Shaping a nanobody against 4-oxalocrotonate tautomerase

An arginine stood out on this target, a positive charge set between an alanine and a glutamate on one face of a helix. The target was 4-oxalocrotonate tautomerase from Burkholderiales, and the binder was a nanobody, numbered here sequentially along its chain. Every structure and binding outcome came from computation, with nothing measured.

The target sequence was: MPLTRISAPRHLPHAKVKALADAAQEALVSTCNVPPNDLFQLLARFDAEEMILDPTFGGVRRSLDACIVEITFLQGRTDEQKRQLYKQLTARAVEAGFRPDDVMIALVENSRMDWSLGHGVAYADHVQSSKQAES

The starting nanobody was: EVQLQASGGGLVQPGGSLRLSCAASGIISKIKDMSWYRQAPGKQREVVATILKTGIKLYQDSVEGRFTISRDMAKNTVYLQMNSLKPEDTAVYFCNAFTRSRSASEYWGQGTQVTVSS

Predicted complex (target, then binder):
Amino acid sequence: MPLTRISAPRHLPHAKVKALADAAQEALVSTCNVPPNDLFQLLARFDAEEMILDPTFGGVRRSLDACIVEITFLQGRTDEQKRQLYKQLTARAVEAGFRPDDVMIALVENSRMDWSLGHGVAYADHVQSSKQAES
Amino acid sequence: EVQLQASGGGLVQPGGSLRLSCAASGIISKIKDMSWYRQAPGKQREVVATILKTGIKLYQDSVEGRFTISRDMAKNTVYLQMNSLKPEDTAVYFCNAFTRSRSASEYWGQGTQVTVSS
Repeated sequence: MPLTRISAPRHLPHAKVKALADAAQEALVSTCNVPPNDLFQLLARFDAEEMILDPTFGGVRRSLDACIVEITFLQGRTDEQKRQLYKQLTARAVEAGFRPDDVMIALVENSRMDWSLGHGVAYADHVQSSKQAES
Repeated sequence: EVQLQASGGGLVQPGGSLRLSCAASGIISKIKDMSWYRQAPGKQREVVATILKTGIKLYQDSVEGRFTISRDMAKNTVYLQMNSLKPEDTAVYFCNAFTRSRSASEYWGQGTQVTVSS
């Protein structure tokens, strides 16, 4: 049940930003055991003055087209799953016309107690299968 | 409405080679990418190799340089050439096709066993 937040410059075409969102979901499904219909995404557009990204931090050369993909999901993924997530998401974004240096990914892991899906009920209080409990 | 037929598994000695095949049929024009996954006993299924619609190929770190994914567009078939096989490669291998992300349709072939032992 990942929540994906994409921060993108306003000048990018809407279709290109949606393709990045698709890349994120496809990568989560293929690398992190996310069910295909488990889809929660927020797409935010920023004017240039409101999106300030260091152009060279970490030896990466970012253009003015750079986007941030932040994913919050349940803990339990391995380092190898995360490496594959970065590879798959970036390659799919490149297929949609992004430079690989323009795709920044940040992960935030949490637990079932850190989610309420609605009705003021903690996700930890839902009936869970053994497979979902381990993710 | 996509059907996948995987084949080519078997028993092989360490250092040997196998070639897996995955033939796609049905409404294949909507396929965005195809992948090979594997699952060893007691472990989660993991992606091994992916070929995107544009031909971009992606590999898990542990198989890069040893495995090659390829596609025959005329036969609608994706292959996994597995060279320099190790006991750690022993698993059931599955092919997978993905058609769209927002009402995502994921299709799986039947598994084919690969066993690498002396």

That arginine, Arg92, paired with the binder's Asp33 in CDR1. CDR2 lay along the target helix carrying Lys87 to Glu95, while CDR3 reached a neighbouring helix bearing Glu26 and Val29. Each mutant was compared with the baseline, the best design up to that point.

We begin with aspartate 33 to glutamate plus tyrosine 59 to serine, after which the binder was predicted to bind far less tightly. Asp33 had formed the salt bridge, and Tyr59 in CDR2 a backbone hydrogen bond to target Lys87. The mutant could not be placed reliably, and neither mutation could be blamed alone.

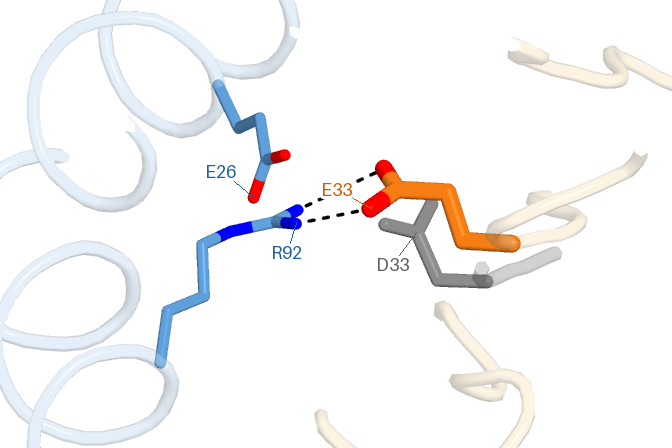
Aspartate 33 to glutamate is shown near Glu26 and Arg92, with the old side chain gray, the new one orange and target residues blue. Here and below, any dashes link polar atoms that lie close in one sampled model; the discussion ignores those that don't recur across predictions.

The mutant combining phenylalanine 98 to valine and serine 101 to tyrosine showed reduced predicted binding. Both original CDR3 residues had rested against target Glu26, with Phe98 also covering Val29. Neither replacement kept a lasting contact, and new contacts elsewhere evidently did not compensate.

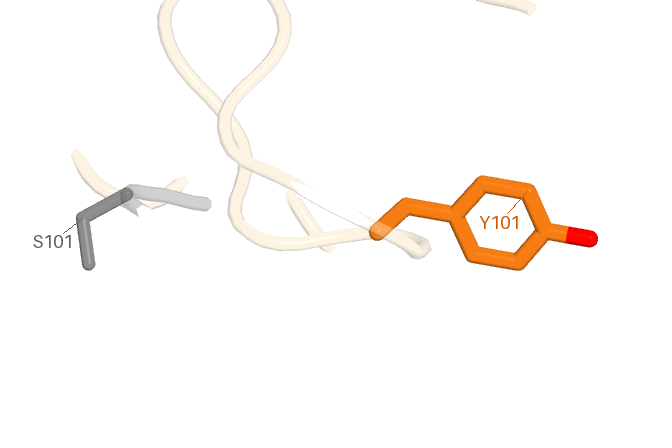
Serine 101 to tyrosine is shown with the old binder overlaid on the new pose and no target residue near enough to draw.

With leucine 52 to arginine, modelled engagement fell sharply. This CDR2 leucine had nestled against target Ala91, Arg92 and Glu95, and the mutant found no convincing placement. A long positive side chain beside Arg92 may have brought both crowding and repulsion.

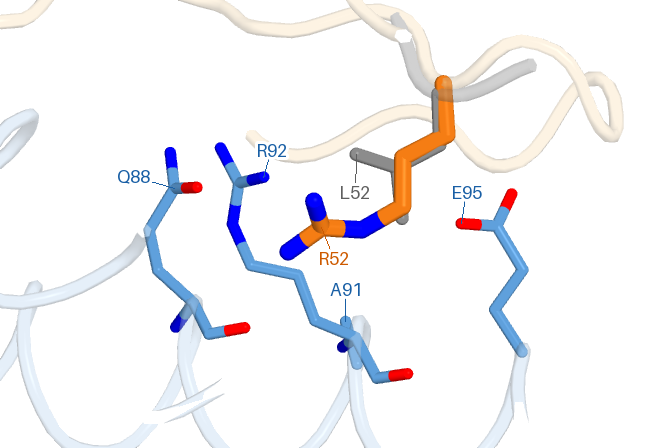
Leucine 52 to arginine is overlaid on the earlier pose near target Gln88, Ala91, Arg92 and Glu95.

Serine 101 to threonine was expected to bind about as strongly as the baseline. The slightly larger side chain kept target Glu26 and also reached Gln25, to no clear benefit, so the starting design stayed.

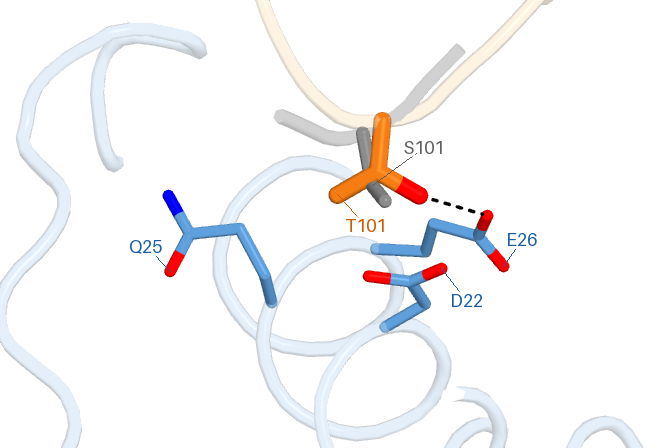
Serine 101 to threonine is shown near target Asp22, Gln25 and Glu26.

For glutamate 106 to glutamine, predicted binding was much stronger, making this the new baseline. The CDR3 glutamate had leaned on target Val29 and Pro36, whereas glutamine only grazed Val29. The framework's Gln60 and Asp61 gained contacts with target Glu80. Shedding a negative charge near an acidic helix may have helped, though the local contacts did not explain the gain.

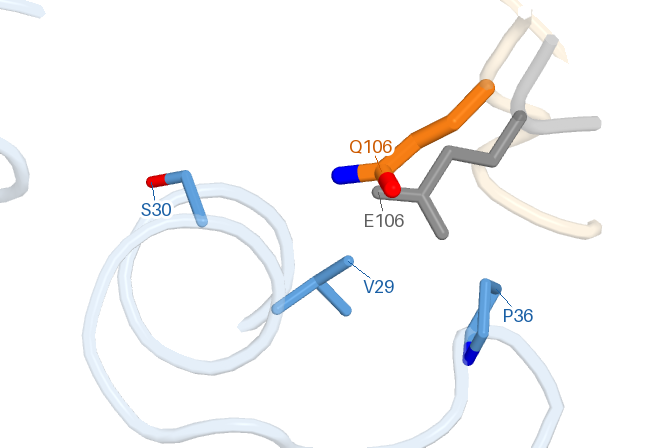
Glutamate 106 to glutamine is shown near target Val29, Ser30 and Pro36.

Next came leucine 52 to glutamine, and computed binding worsened greatly. Glutamine kept target Glu95 but let go of Ala91 and Arg92, and the binder's Thr54 lost its backbone bond to Glu95. A polar amide seemed a poor substitute for leucine's hydrocarbon surface.

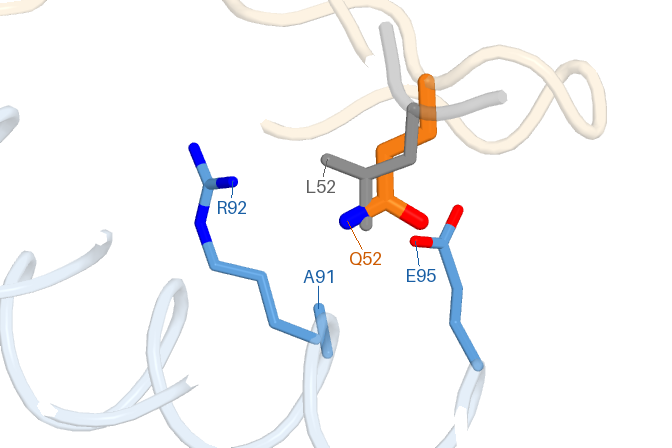
Leucine 52 to glutamine is shown near target Ala91, Arg92 and Glu95.

After aspartate 33 to serine and serine 103 to glycine, the binder was predicted to bind more tightly, and both were carried forward. A hydrogen bond replaced the salt bridge to target Arg92, so that charge pair was dispensable here. Position 103 in CDR3 only brushed the target before and after, but neighbouring Ala104 settled against target Pro36. The credit could not be divided.

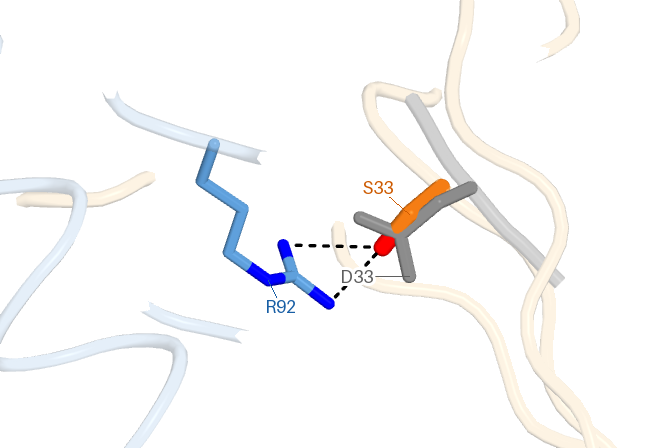
Aspartate 33 to serine is shown beside target Arg92.

The threonine 50 to asparagine mutant showed greatly reduced predicted binding. In CDR2, threonine had both hydrogen-bonded to target Gln88 and pressed against it. Asparagine kept only the bond, and the binder's Ala104 left Pro36, suggesting that polarity alone was not enough.

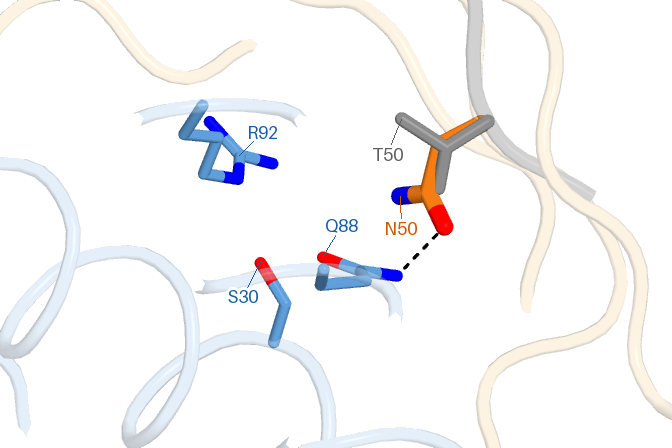
Threonine 50 to asparagine is shown near target Ser30, Gln88 and Arg92.

With serine 101 to histidine and alanine 104 to valine, modelled engagement was comparable to the baseline, which stayed. Histidine gave up serine's contacts with target Asp22 and Glu26, while valine traded Pro36 for Gln25 and Glu26. A loss and a gain may have cancelled.

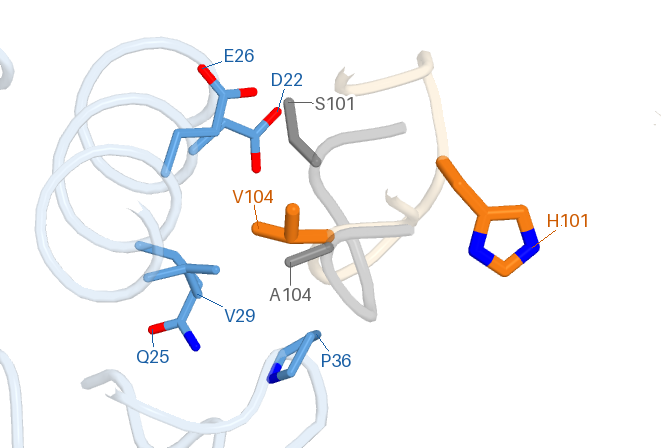
Alanine 104 to valine and serine 101 to histidine are shown near target Asp22, Gln25, Glu26, Val29 and Pro36.

Leucine 52 to threonine was expected to bind far more weakly. Threonine added a hydrogen bond to target Glu95 but no longer reached Ala91 or Arg92, and the binder's Lys53 lost its backbone bond to Glu95. Again, the nonpolar cover seemed the more valuable thing.

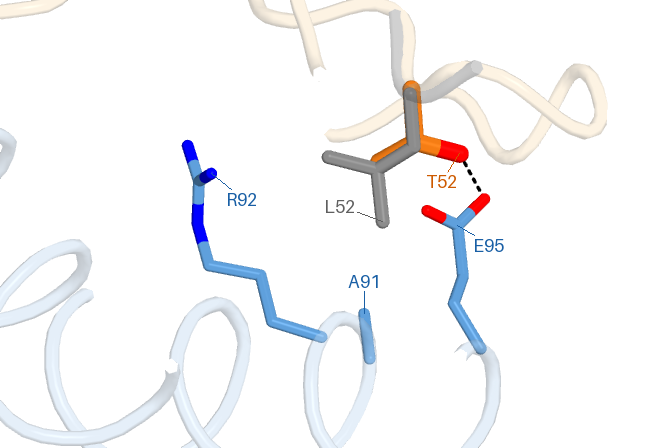
Leucine 52 to threonine is shown near target Ala91, Arg92 and Glu95.

For tyrosine 59 to leucine with phenylalanine 98 to proline, predicted binding was much weaker. The backbone bond from position 59 moved from target Gln84 to Lys87, and proline abandoned Glu26 and Val29. Losing the ring was a plausible cause, but was not tested alone.

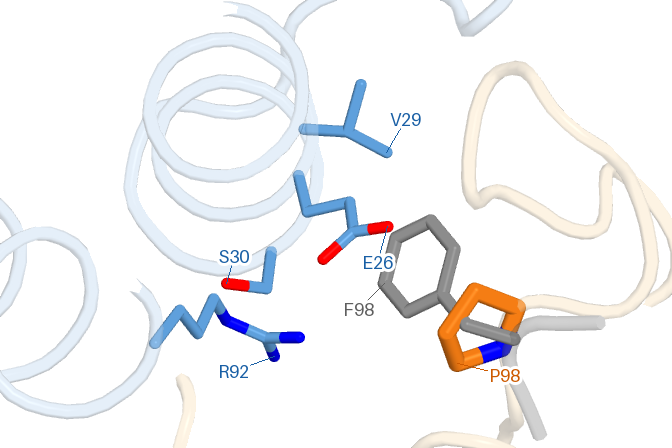
Phenylalanine 98 to proline is shown near target Glu26, Val29, Ser30 and Arg92.

Then came threonine 50 to isoleucine, and computed binding worsened. Isoleucine still lay against target Gln88 but could not hydrogen-bond to it. Taken with asparagine, this suggested that the position needed both threonine's shape and its hydroxyl.

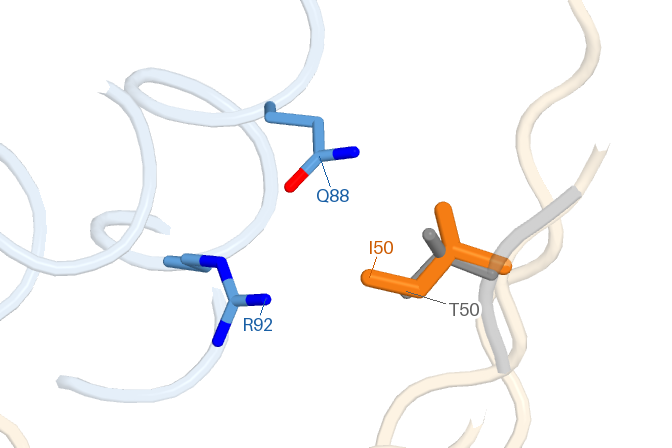
Threonine 50 to isoleucine is shown near target Gln88 and Arg92.

Following serine 33 to glutamine, the binder was predicted to bind far less tightly. Glutamine kept the hydrogen bond to target Arg92 and added one to Ser30, yet contacts elsewhere with target Glu95, Glu80 and Pro36 were lost. The longer side chain may have nudged the binder out of position.

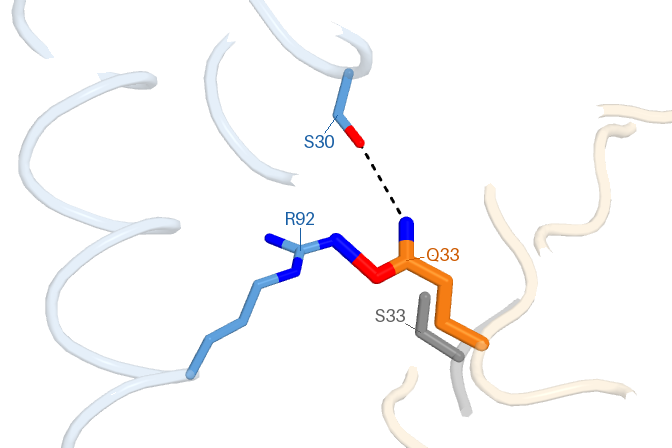
Serine 33 to glutamine is shown near target Ser30 and Arg92.

The mutant with threonine 50 to arginine and phenylalanine 98 to methionine showed greatly reduced predicted binding. The nanobody adopted a different pose, with position 50 leaving target Gln88 for Leu64, and position 98 leaving Glu26 and Val29 for Glu49. Either mutation could have dislodged it.

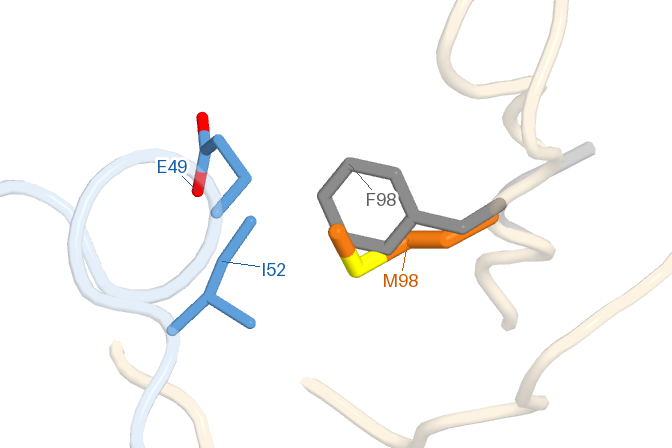
Phenylalanine 98 to methionine is shown near target Glu49 and Ile52, with the old binder overlaid on the new pose.

With leucine 52 to tyrosine, modelled engagement dropped steeply. Tyrosine kept leucine's partners and added a hydrogen bond to target Gln88. But the binder's Lys53 and Thr54 lost their backbone bonds to Glu95, and its Glu64 lost a salt bridge to Lys87. The ring was probably too bulky to let the loop sit close.

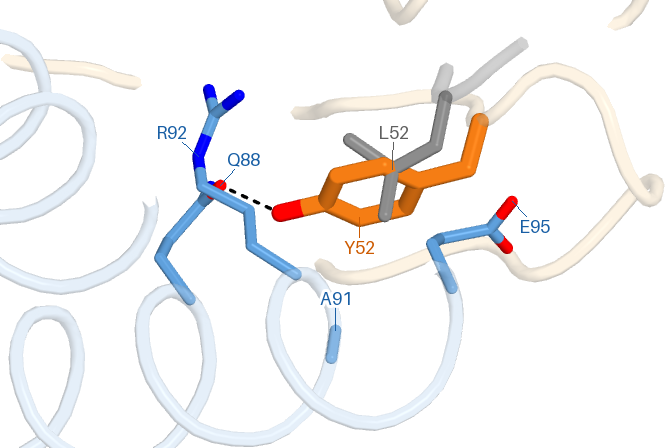
Leucine 52 to tyrosine is shown near target Gln88, Ala91, Arg92 and Glu95.

Leucine 58 to isoleucine with phenylalanine 98 to tryptophan was expected to bind about as strongly as the baseline, and was not kept. In CDR2, isoleucine retained target Lys87, Gln88 and Ala91. Tryptophan retained Glu26 and Val29 and added a hydrogen bond to Glu26, while the framework lost contacts with target Ser30 and Thr31. A larger ring appeared tolerable.

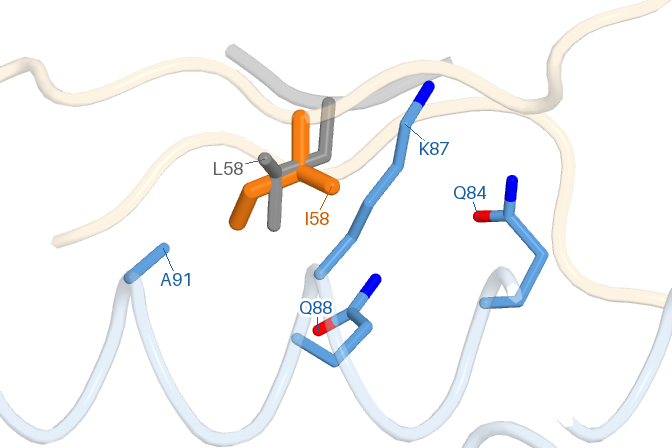
Leucine 58 to isoleucine is shown near target Gln84, Lys87, Gln88 and Ala91.

For leucine 58 to isoleucine with alanine 104 to leucine, predicted binding was stronger, and both were kept. Position 58 held the same partners, while the binder's Ile56 gained target Val94 and Glu95. Leu104 left Pro36 to spread across target Gln25, Glu26 and Val29. That broader cover may have helped, although neither mutation was tested alone.

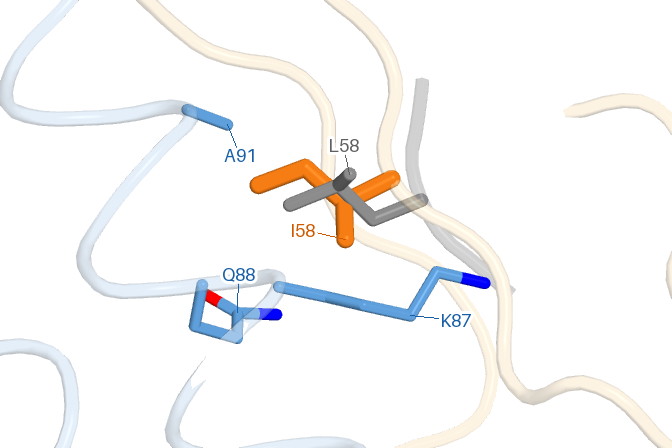
Leucine 58 to isoleucine is shown against target Lys87, Gln88 and Ala91.

This mutant was the best overall, with a confidently modelled interface and far better predicted binding than the start. It carried Ser33, Ile58, Gly103, Leu104 and Gln106.

Its sequence was: EVQLQASGGGLVQPGGSLRLSCAASGIISKIKSMSWYRQAPGKQREVVATILKTGIKIYQDSVEGRFTISRDMAKNTVYLQMNSLKPEDTAVYFCNAFTRSRGLSQYWGQGTQVTVSS

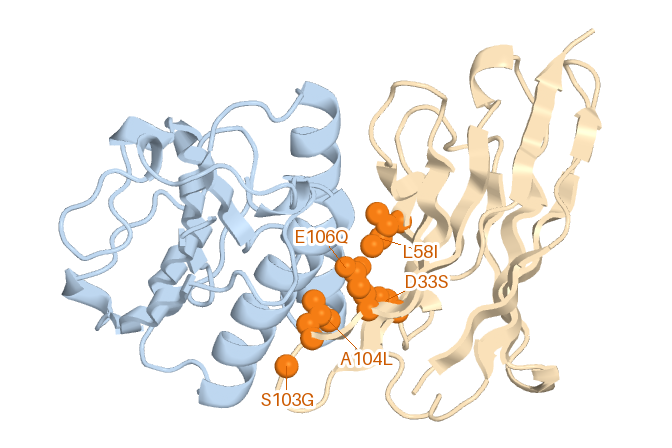
The final complex is shown with the target pale blue, the binder pale orange and side chains differing from the start as orange spheres.

So what did this target want? Along one helix, the predictions favored leucine at binder position 52, covering target Ala91, Arg92 and Glu95 while the adjoining backbone bonded to Glu95. They favored threonine at 50 against Gln88, a branched hydrocarbon at 58, and a small polar residue at 33 facing Arg92. On the other helix, they favored an aromatic ring at 98 and leucine at 104 over target Glu26 and Val29, though that evidence came from paired mutations. At 106, they clearly preferred neutral glutamine to glutamate. They argued against polar, charged or bulky replacements at 52, a longer side chain at 33, and any extra hydrogen bond bought at the cost of the surrounding fit.